Q: The target is a bacterial growth inhibitor, possibly just one domain of it, with the sequence: MPNTIGSKFGDVVLVPFPFTDQTVSKKRPAVVVSSDAYHRDRPDVIVAAITSRIAKTAVSVGDVLIEDWREAGLVKASLIKPVFTTVEQRLILRKLGALQPTDLVALRTAIQQVIG
The starting binder is an antibody Fv: VH: EVQLQQSGPELVQPGASVKISCKTSGYILTIGRMHWVKQSHGKSLEWIGGISTILGIPSYKQSFKDKATLTVDKSSSTAYMELNSLTSEDSAVYYCATNNFLYWGQGTLVTVSA VL: DILLTQSPAILSVSPGERVSFSCRASQSISDLLHWFQQRINGSPRLLIEYASDLASGIPSRFSGSGSGTDFTLTINSVESEDIADYYCQQSYSDLYTFGSGTKLEIK

Computed backbone of the complex, before any changes:
Amino acid sequence: MPNTIGSKFGDVVLVPFPFTDQTVSKKRPAVVVSSDAYHRDRPDVIVAAITSRIAKTAVSVGDVLIEDWREAGLVKASLIKPVFTTVEQRLILRKLGALQPTDLVALRTAIQQVIG
Amino acid sequence: EVQLQQSGPELVQPGASVKISCKTSGYILTIGRMHWVKQSHGKSLEWIGGISTILGIPSYKQSFKDKATLTVDKSSSTAYMELNSLTSEDSAVYYCATNNFLYWGQGTLVTVSA
Amino acid sequence: DILLTQSPAILSVSPGERVSFSCRASQSISDLLHWFQQRINGSPRLLIEYASDLASGIPSRFSGSGSGTDFTLTINSVESEDIADYYCQQSYSDLYTFGSGTKLEIK
């Protein structure tokens, strides 16, 4: 099966935060950064955090200002932070959309600059 | 941190063209879209258009489609705005700004003399 | 186009006074309204994003409120460095617009 909820690079998903507390969690947007090969062999995904609080810190290496955030399913202008977390796929609450081509290129480059 | 450095003031004759540069420093890949804004003396800020710094695809406010041309040069991390067929109505300070207008250039004064 | 109407055009106050700036949108824009300061000979500086979220490095005497069509920027105790023009800006539409501006003067 080619698609499951939130299992493709560049998918914009809603995840619970914090992940370790079972009681009450806030929902936060994130982008899938793990590869298709990773998803074929594992029941989880690796995600990068998304924040709408763009003006809270200086933008730096590894940050991605999302150009086409409306088309990606986000309701506010948003930034991808190089904060990576492994999440079981069953914890993904829903898919909001997917990054558009401009932002996909930016994300791939930012990952290479941060991870190597 | 992101810094935007614009080219210096321009004094030009009516009918001429001018090309304003906006050089980014700090990093290229995360700027996203570069926007351009006009501010005539004693008037508010007016969005002209924006350009994807990654794909080089511009978008314009309708009133500026025939006035402004936006380009980027990725190798020099520089965005450009060319204004054509200048009239006194085009005399203003022009700003470049990053996506969400988070970082701004210092402004470029364009004066169209009679 | 979404019109942003700021009032008044000029505010003239004494140091230490509380002042409020009004911005009214021609249609509902949710909380997608942002405030900028522009000092004489300066570039615009982001003060508040999303109606009420104070930007990093902005003094806590600045605050914002509102949603829908009516928005307010407040300085709870004006200082001489606050002499500037103030603009609202909406990001609800990708045809971005700025308000008409309010000039703050200090007596």
């Amino acid at each position: 099966m080619p698609n499951t909820i939130g299992s493709k690079f560049g998918d914009v998903v809603l995840v619970p935060f914090p992940f370790t507390d079972q009681t009450v969690s806030k929902k936060r947007p994130a982008v899938v950064v793990s590869s298709d090969a990773y998803h074929r062999d594992r029941p989880d995904v690796i995600v990068a955090a998304i924040t709408s609080r763009i003006a809270k810190t200086a933008v730096s290496v590894g940050d991605v200002l999302i150009e086409d955030w409306r088309e990606a399913g986000l309701v506010k202008a948003s930034l991808i932070k190089p904060v990576f977390t492994t999440v079981e796929q069953r914890l993904i609450l829903r898919k909001l959309g997917a990054l558009q081509p401009t932002d996909l290129v930016a994300l791939r480059t930012a990952i290479q600059q941060v991870i190597g | 941190e992101v810094q935007l450095q614009q080219s210096g003031p321009e004094l030009v004759q009516p009918g001429a063209s001018v090309k304003i540069s906006c050089k980014t420093s700090g990093y290229i890949l995360t700027i996203g879209r570069m926007h351009w804004v006009k501010q005539s003396h004693g008037k508010s800020l007016e969005w002209i258009g924006g350009i994807s710094t990654i794909l080089g695809i511009p978008s314009y406010k309708q009133s500026f489609k025939d006035k402004a041309t936006l380009t980027v040069d990725k190798s020099s991390s520089t965005a450009y705005m060319e204004l054509n067929s200048l009239t006194s109505e085009d005399s203003a300070v022009y700003y470049c700004a990053t996506n969400n207008f988070l970082y701004w250039g210092q402004g470029t004064l364009v004066t169209v003399s009679a | 186009d979404i019109l942003l109407t700021q009032s008044p055009a000029i505010l003239s106050v004494s140091p230490g006074e509380r002042v409020s700036f009004s911005c009214r949108a021609s249609q509902s824009i949710s909380d997608l309204l942002h405030w900028f300061q522009q000092r004489i000979n300066g570039s615009p500086r982001l003060l508040i994003e999303y109606a009420s979220d104070l930007a990093s490095g902005i003094p806590s005497r600045f605050s914002g409120s509102g949603s829908g069509t009516d928005f307010t920027l407040t300085i709870n105790s004006v200082e001489s460095e606050d002499i500037a023009d103030y603009y609202c800006q909406q990001s609800y539409s990708d045809l971005y617009t700025f308000g008409s501006g309010t000039k703050l003067e200090i007596k």
Where is the site?

A: The target surface of interest runs mostly through loops from Ser52 to Ala77, including Leu65 on a strand and a short helix at Trp69 to Glu71, and extends to a helix from Pro101 to Thr109. Antibody residues carry H: or L: and are numbered sequentially along each chain; unprefixed residues are the target's. Each design is compared with the parent, the best so far. All structures and binding effects here are computed rather than measured, and may be mistaken.

Q: The start has no reliable pose, so its contacts are unknown. Where does H:Ser52Asn + H:Tyr103Asp, in CDR-H2 and CDR-H3, stand against it?

A: Behind it in predicted binding. A small hydroxyl becomes an amide and an aromatic ring an acid, but no pose settles to explain the result.

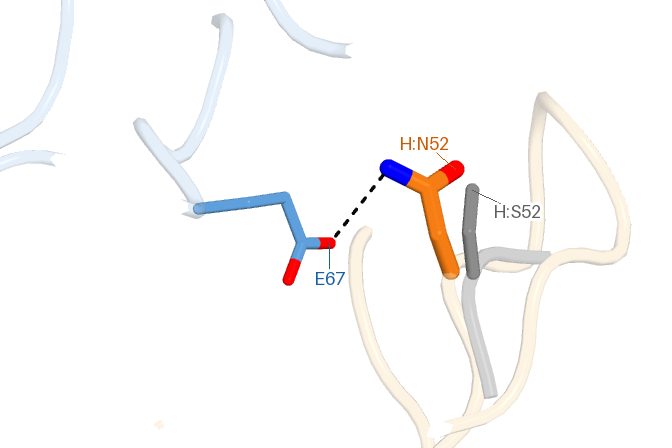
H:Ser52Asn near target Glu67, overlaid on the new pose, with the old side chain gray, the new orange and the target blue. Only one of the repeated predictions is pictured each time, with dashes for its possible hydrogen bonds; the text counts only contacts that most of the models share.

Q: Is H:Leu102Gly + L:Glu49Phe, at unplaced CDR-H3 and framework residues, harmful or helpful?

A: Harmful, the predictions say. One hydrophobic side chain goes and another replaces a charge, and the placement stays uncertain.

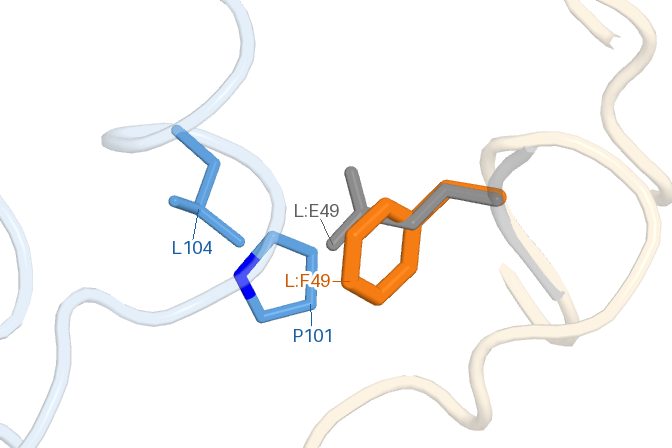
L:Glu49Phe with target Pro101 and Leu104.

Q: How does H:Asn100Asp + H:Tyr103His, both in CDR-H3 and without known contacts, affect the favourability of binding?

A: It is predicted to go down. The more polar loop still finds no dependable position.

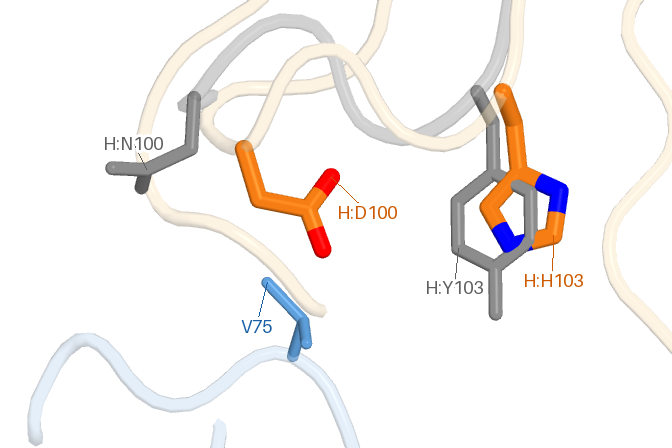
H:Asn100Asp and H:Tyr103His with target Val75.

Q: Does H:Gly32Tyr + L:Asp94Glu, at unplaced CDR-H1 and CDR-L3 residues, weaken or strengthen binding?

A: It weakens modelled binding. Adding a ring and lengthening an acid yields no trustworthy contacts.

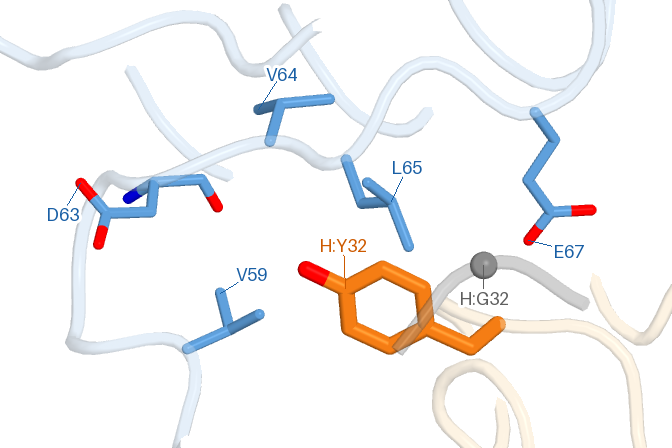
H:Gly32Tyr with target Val59, Leu65 and Glu67.

Q: Where does H:Leu55Tyr + L:Leu32Ile stand, changing unplaced leucines in CDR-H2 and CDR-L1?

A: Behind in the predictions, again without a pose to interpret. The start remains the parent.

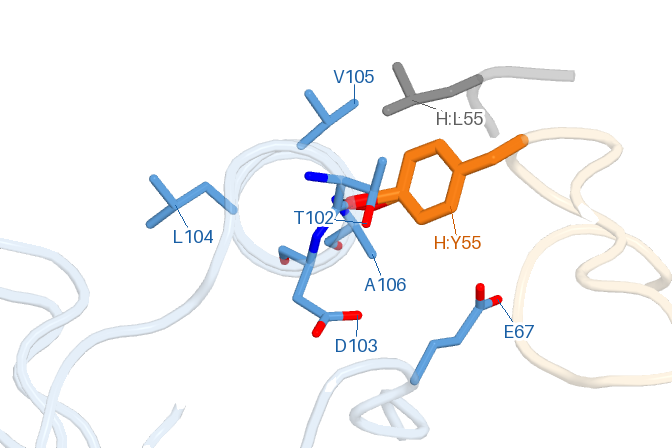
H:Leu55Tyr with target Glu67, Thr102 and Val105.

Q: Is H:Ile28Thr + H:Asn99Gly, in CDR-H1 and CDR-H3 and also without known contacts, harmful or helpful?

A: Very helpful in the model, and both mutations are kept. A pose emerges in which H:Gly99 grazes Ile54 and Leu65, while H:Thr28 has no lasting contact. Removing the amide may let CDR-H3 approach these hydrophobic residues, though the pair's effects cannot be separated.

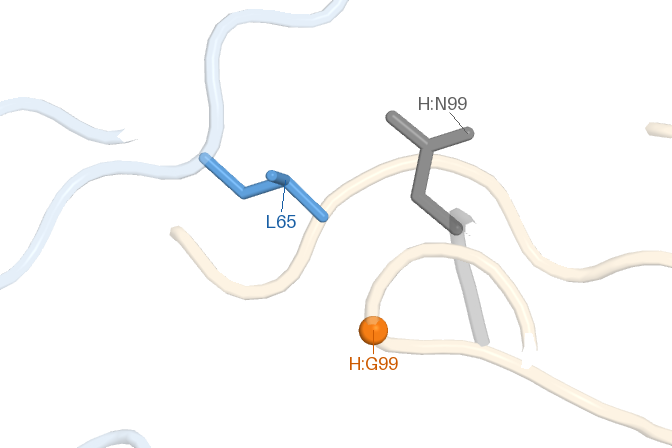
H:Asn99Gly with target Leu65.

Q: H:Thr30 hydrogen-bonds to the backbones of Asp63 and Leu65 and rests on Val64 and Ala106, while L:Leu32 lies against Lys76. How does H:Thr30Ile + L:Leu32Trp affect favourability?

A: It falls sharply in the prediction, and the pose dissolves. Isoleucine lacks the hydroxyl and tryptophan may crowd Lys76, but neither can be blamed individually.

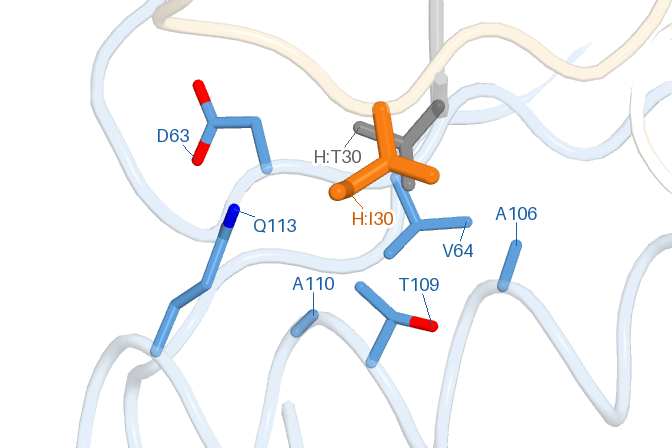
H:Thr30Ile with target Asp63, Val64 and Ala106.

Q: L:Asp53 brushes Arg53 and Lys56, and L:Ser93 brushes Arg70. Does L:Asp53Thr + L:Ser93Tyr weaken or strengthen binding?

A: It greatly weakens predicted binding, leaving no reliable pose. Losing an acid beside basic residues may matter even where contact is light, or the ring may not fit.

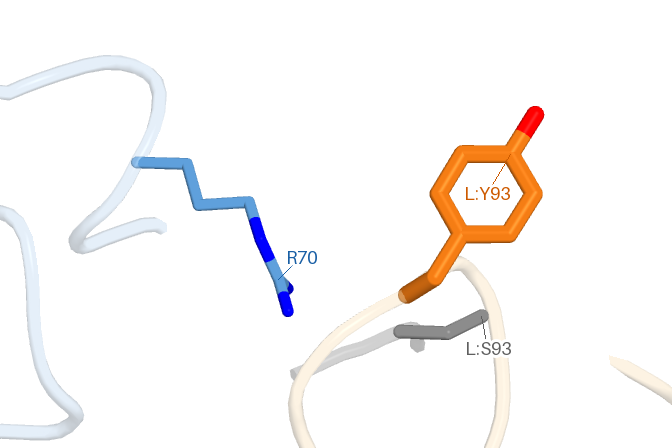
L:Ser93Tyr, overlaid on the parent's pose, with target Arg70.

Q: H:Leu29 sits against Thr109, and H:Asn100 against Ile54. Where does H:Leu29Phe + H:Asn100Ala stand?

A: Far ahead in predicted binding, so it becomes the parent. H:Phe29 meets Val59, and H:Ala100 skims Ile54 and Leu65. The backbones of H:Gly32 and H:Arg33 now hydrogen-bond to Glu67, while H:Ser52 switches its bond from Glu67 to Thr102. The heavy chain seems to reseat, perhaps because a small nonpolar residue suits the hydrophobic patch.

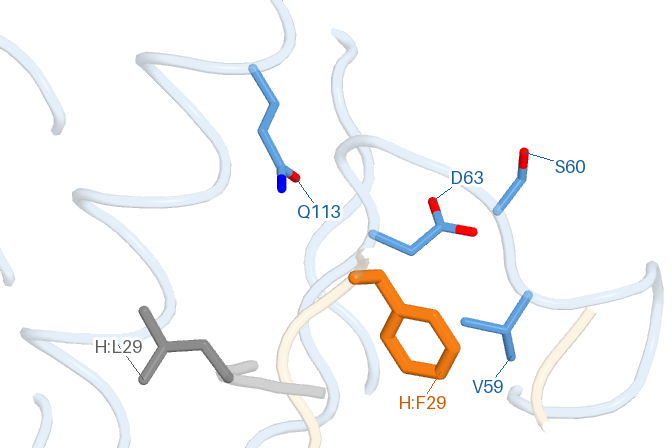
H:Leu29Phe with target Val59, Ser60 and Asp63.

Q: H:Thr30 now rests on Ala106, and L:Asp94 just reaches Arg70. Is H:Thr30Ile + L:Asp94Lys harmful or helpful?

A: Helpful by prediction, and both carry forward. L:Lys94 forms salt bridges with Asp68 and Glu71, whereas H:Ile30 only grazes Thr109. H:Tyr27 gains Ser60 and H:Ile31 gains Val59 and Leu65, although H:Phe29 leaves Val59, and Glu67 loses the H:Gly32 bond and its packing with H:Arg33. Matching the acidic patch is the likeliest benefit. H:Thr30Ile also appeared in a losing design, so its partner mutation or the pose probably matters.

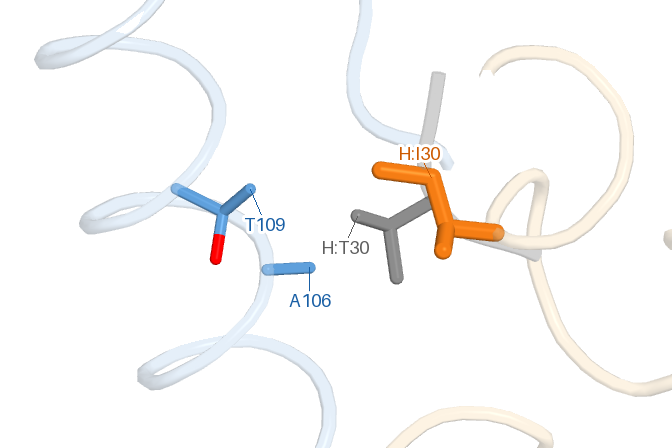
H:Thr30Ile with target Ala106 and Thr109.

Q: H:Pro58 has no stable contact, and H:Gly99 lightly touches Leu65 and Glu67. How does H:Pro58Ala + H:Gly99Leu affect favourability?

A: It goes down in the model. H:Ala58 makes no stable contact either. H:Leu99 packs against Val59 and Leu65, but H:Ile31 moves from them to Ala106 and Ala110, and H:Tyr27 leaves Ser60. The leucine appears to displace existing packing, consistent with position 99 needing to stay small.

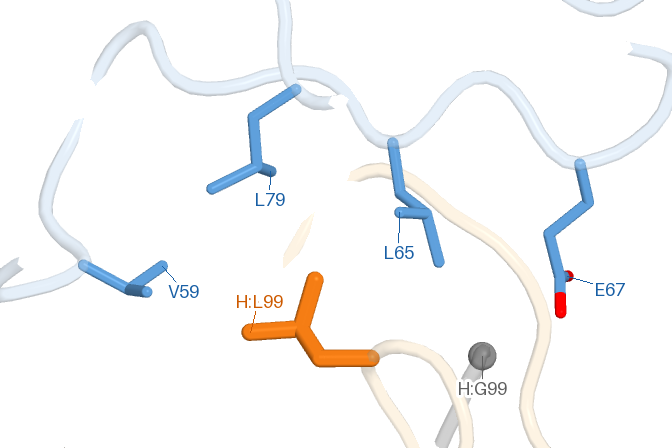
H:Gly99Leu with target Val59, Leu65 and Glu67.

Q: L:Leu32 lies against Trp69 and Lys76, and L:Ala55 brushes target Ala55. Does L:Leu32Ile + L:Ala55Leu weaken or strengthen binding?

A: Predicted binding weakens greatly. L:Ile32 keeps only Trp69, and L:Leu55 presses on target Ala55. Backbone hydrogen bonds vanish between H:Tyr103 and Val59 and between L:Glu49 and Ile54, and H:Leu55 leaves Pro101. The altered shapes may push the target loop out of register.

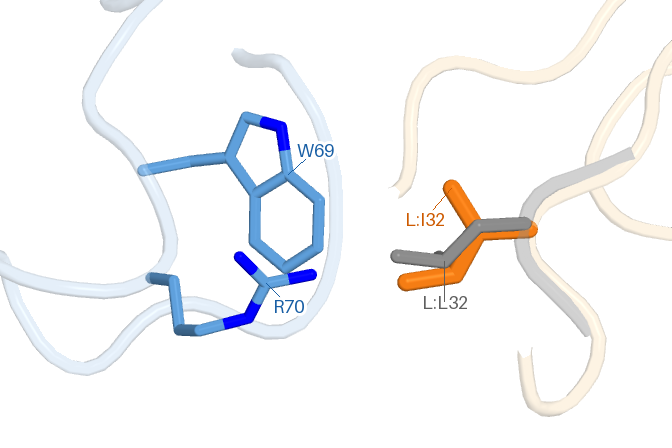
L:Leu32Ile with target Trp69 and Arg70.

Q: L:Glu49 lies along Arg53 to Ala55 and hydrogen-bonds to the Ile54 and Ala55 backbone, while L:Lys94 pairs with Asp68 and Glu71. Where does L:Glu49Tyr + L:Lys94His stand?

A: Far behind in the predictions. L:Tyr49 still contacts Arg53 and Ala55 but lacks the hydrogen bonds, and L:His94 only skims Glu67 and Glu71. H:Ala100 and H:Leu102 also lose Ile54, though L:Ser56 gains Lys56. A ring probably cannot replace the carboxylate's grip on the backbone, nor a short, mostly neutral histidine the lysine's charge.

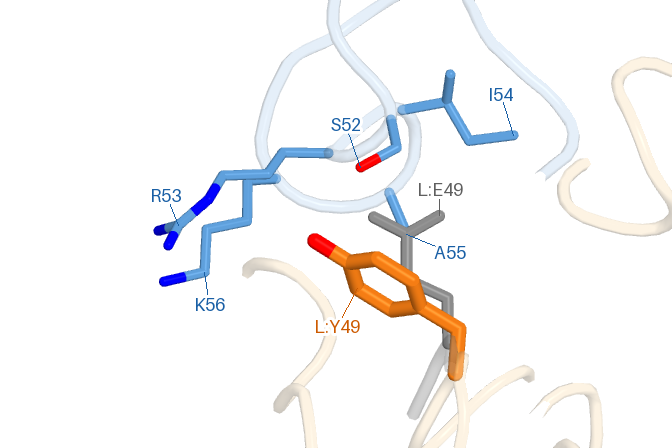
L:Glu49Tyr with target Ser52 through Lys56.

Q: H:Arg33 forms salt bridges with Glu67 and Asp68, and L:Ser56 rests on Thr57 and bonds backbone to backbone with Ala55. Is H:Arg33Leu + L:Ser56Leu harmful or helpful?

A: Harmful, as computed. L:Leu56 keeps those contacts and adds Ala58, but H:Leu33 merely leans on Glu67. H:His35 loses its bond to Glu67, and packing at Pro101 and Trp69 goes too. Leaving the acids without their positive partner probably outweighs the added contact.

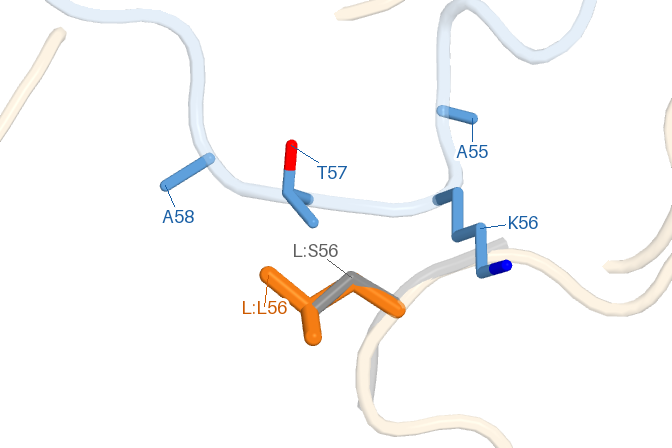
L:Ser56Leu with target Ala55 through Ala58.

Q: H:Ile54 sits on Val105 and Ala106, and L:Asp31 forms a salt bridge with Lys76. How does H:Ile54Ser + L:Asp31Tyr affect favourability?

A: It is expected to go down. H:Ser54 keeps both neighbours and adds hydrogen bonds to Thr102, while L:Tyr31 only packs against Lys76, and L:Tyr50 leaves Ser52. The new bonds apparently do not repay the lost charge pair and hydrophobic bulk.

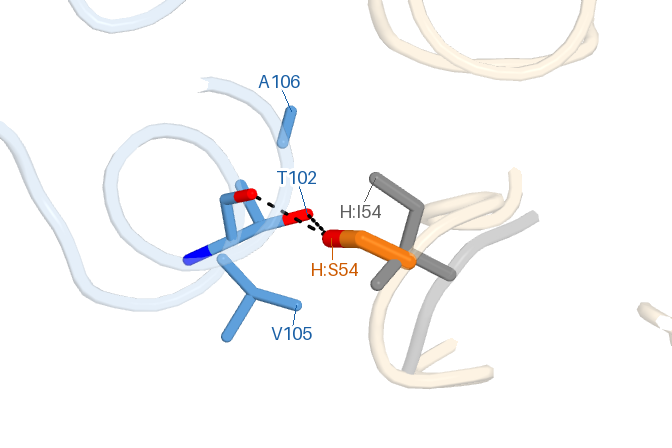
H:Ile54Ser with target Thr102, Val105 and Ala106.

Q: Which design is best overall?

A: The one carrying H:Ile28Thr + H:Leu29Phe + H:Thr30Ile + H:Asn99Gly + H:Asn100Ala + L:Asp94Lys. It has a confidently modelled interface and is predicted to bind far better than the start. Its sequence is: VH: EVQLQQSGPELVQPGASVKISCKTSGYTFIIGRMHWVKQSHGKSLEWIGGISTILGIPSYKQSFKDKATLTVDKSSSTAYMELNSLTSEDSAVYYCATGAFLYWGQGTLVTVSA VL: DILLTQSPAILSVSPGERVSFSCRASQSISDLLHWFQQRINGSPRLLIEYASDLASGIPSRFSGSGSGTDFTLTINSVESEDIADYYCQQSYSKLYTFGSGTKLEIK

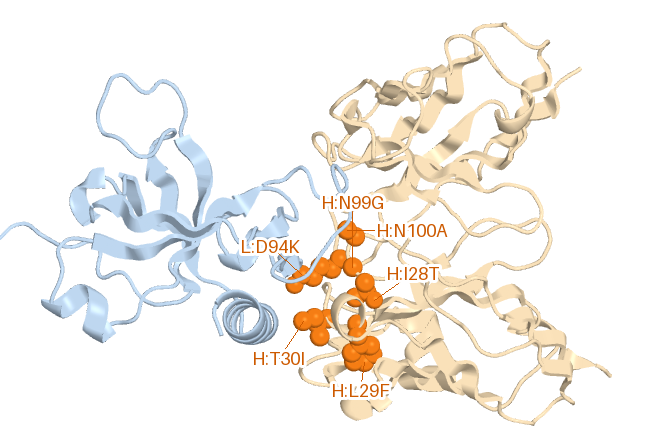
The final complex, with the target pale blue, the binder pale orange and the mutated side chains as orange spheres.

Q: What does this target want from a binder?

A: The predictions favour matched charges: H:Arg33 and L:Lys94 at the acidic Glu67, Asp68 and Glu71, supported by H:His35, and L:Asp31 and L:Asp53 at Lys76 and Arg53. They favour L:Glu49, L:Tyr50, L:Ser56 and H:Tyr103 for hydrogen bonds to the target's loop backbone.

Nonpolar packing comes from H:Ile31 on Val59 and Leu65, H:Leu102 on Ile54, H:Ile54 and H:Leu55 on the helix from Pro101, and L:Leu32 on Trp69 and Lys76. Beside them, H:Gly99 and H:Ala100 appear best kept small.

The predictions argue against adding bulk at H:Gly99 or L:Ala55, reshaping L:Leu32, or trading paired charges for extra packing. Because every mutation came with a partner, each single-position preference remains an inference.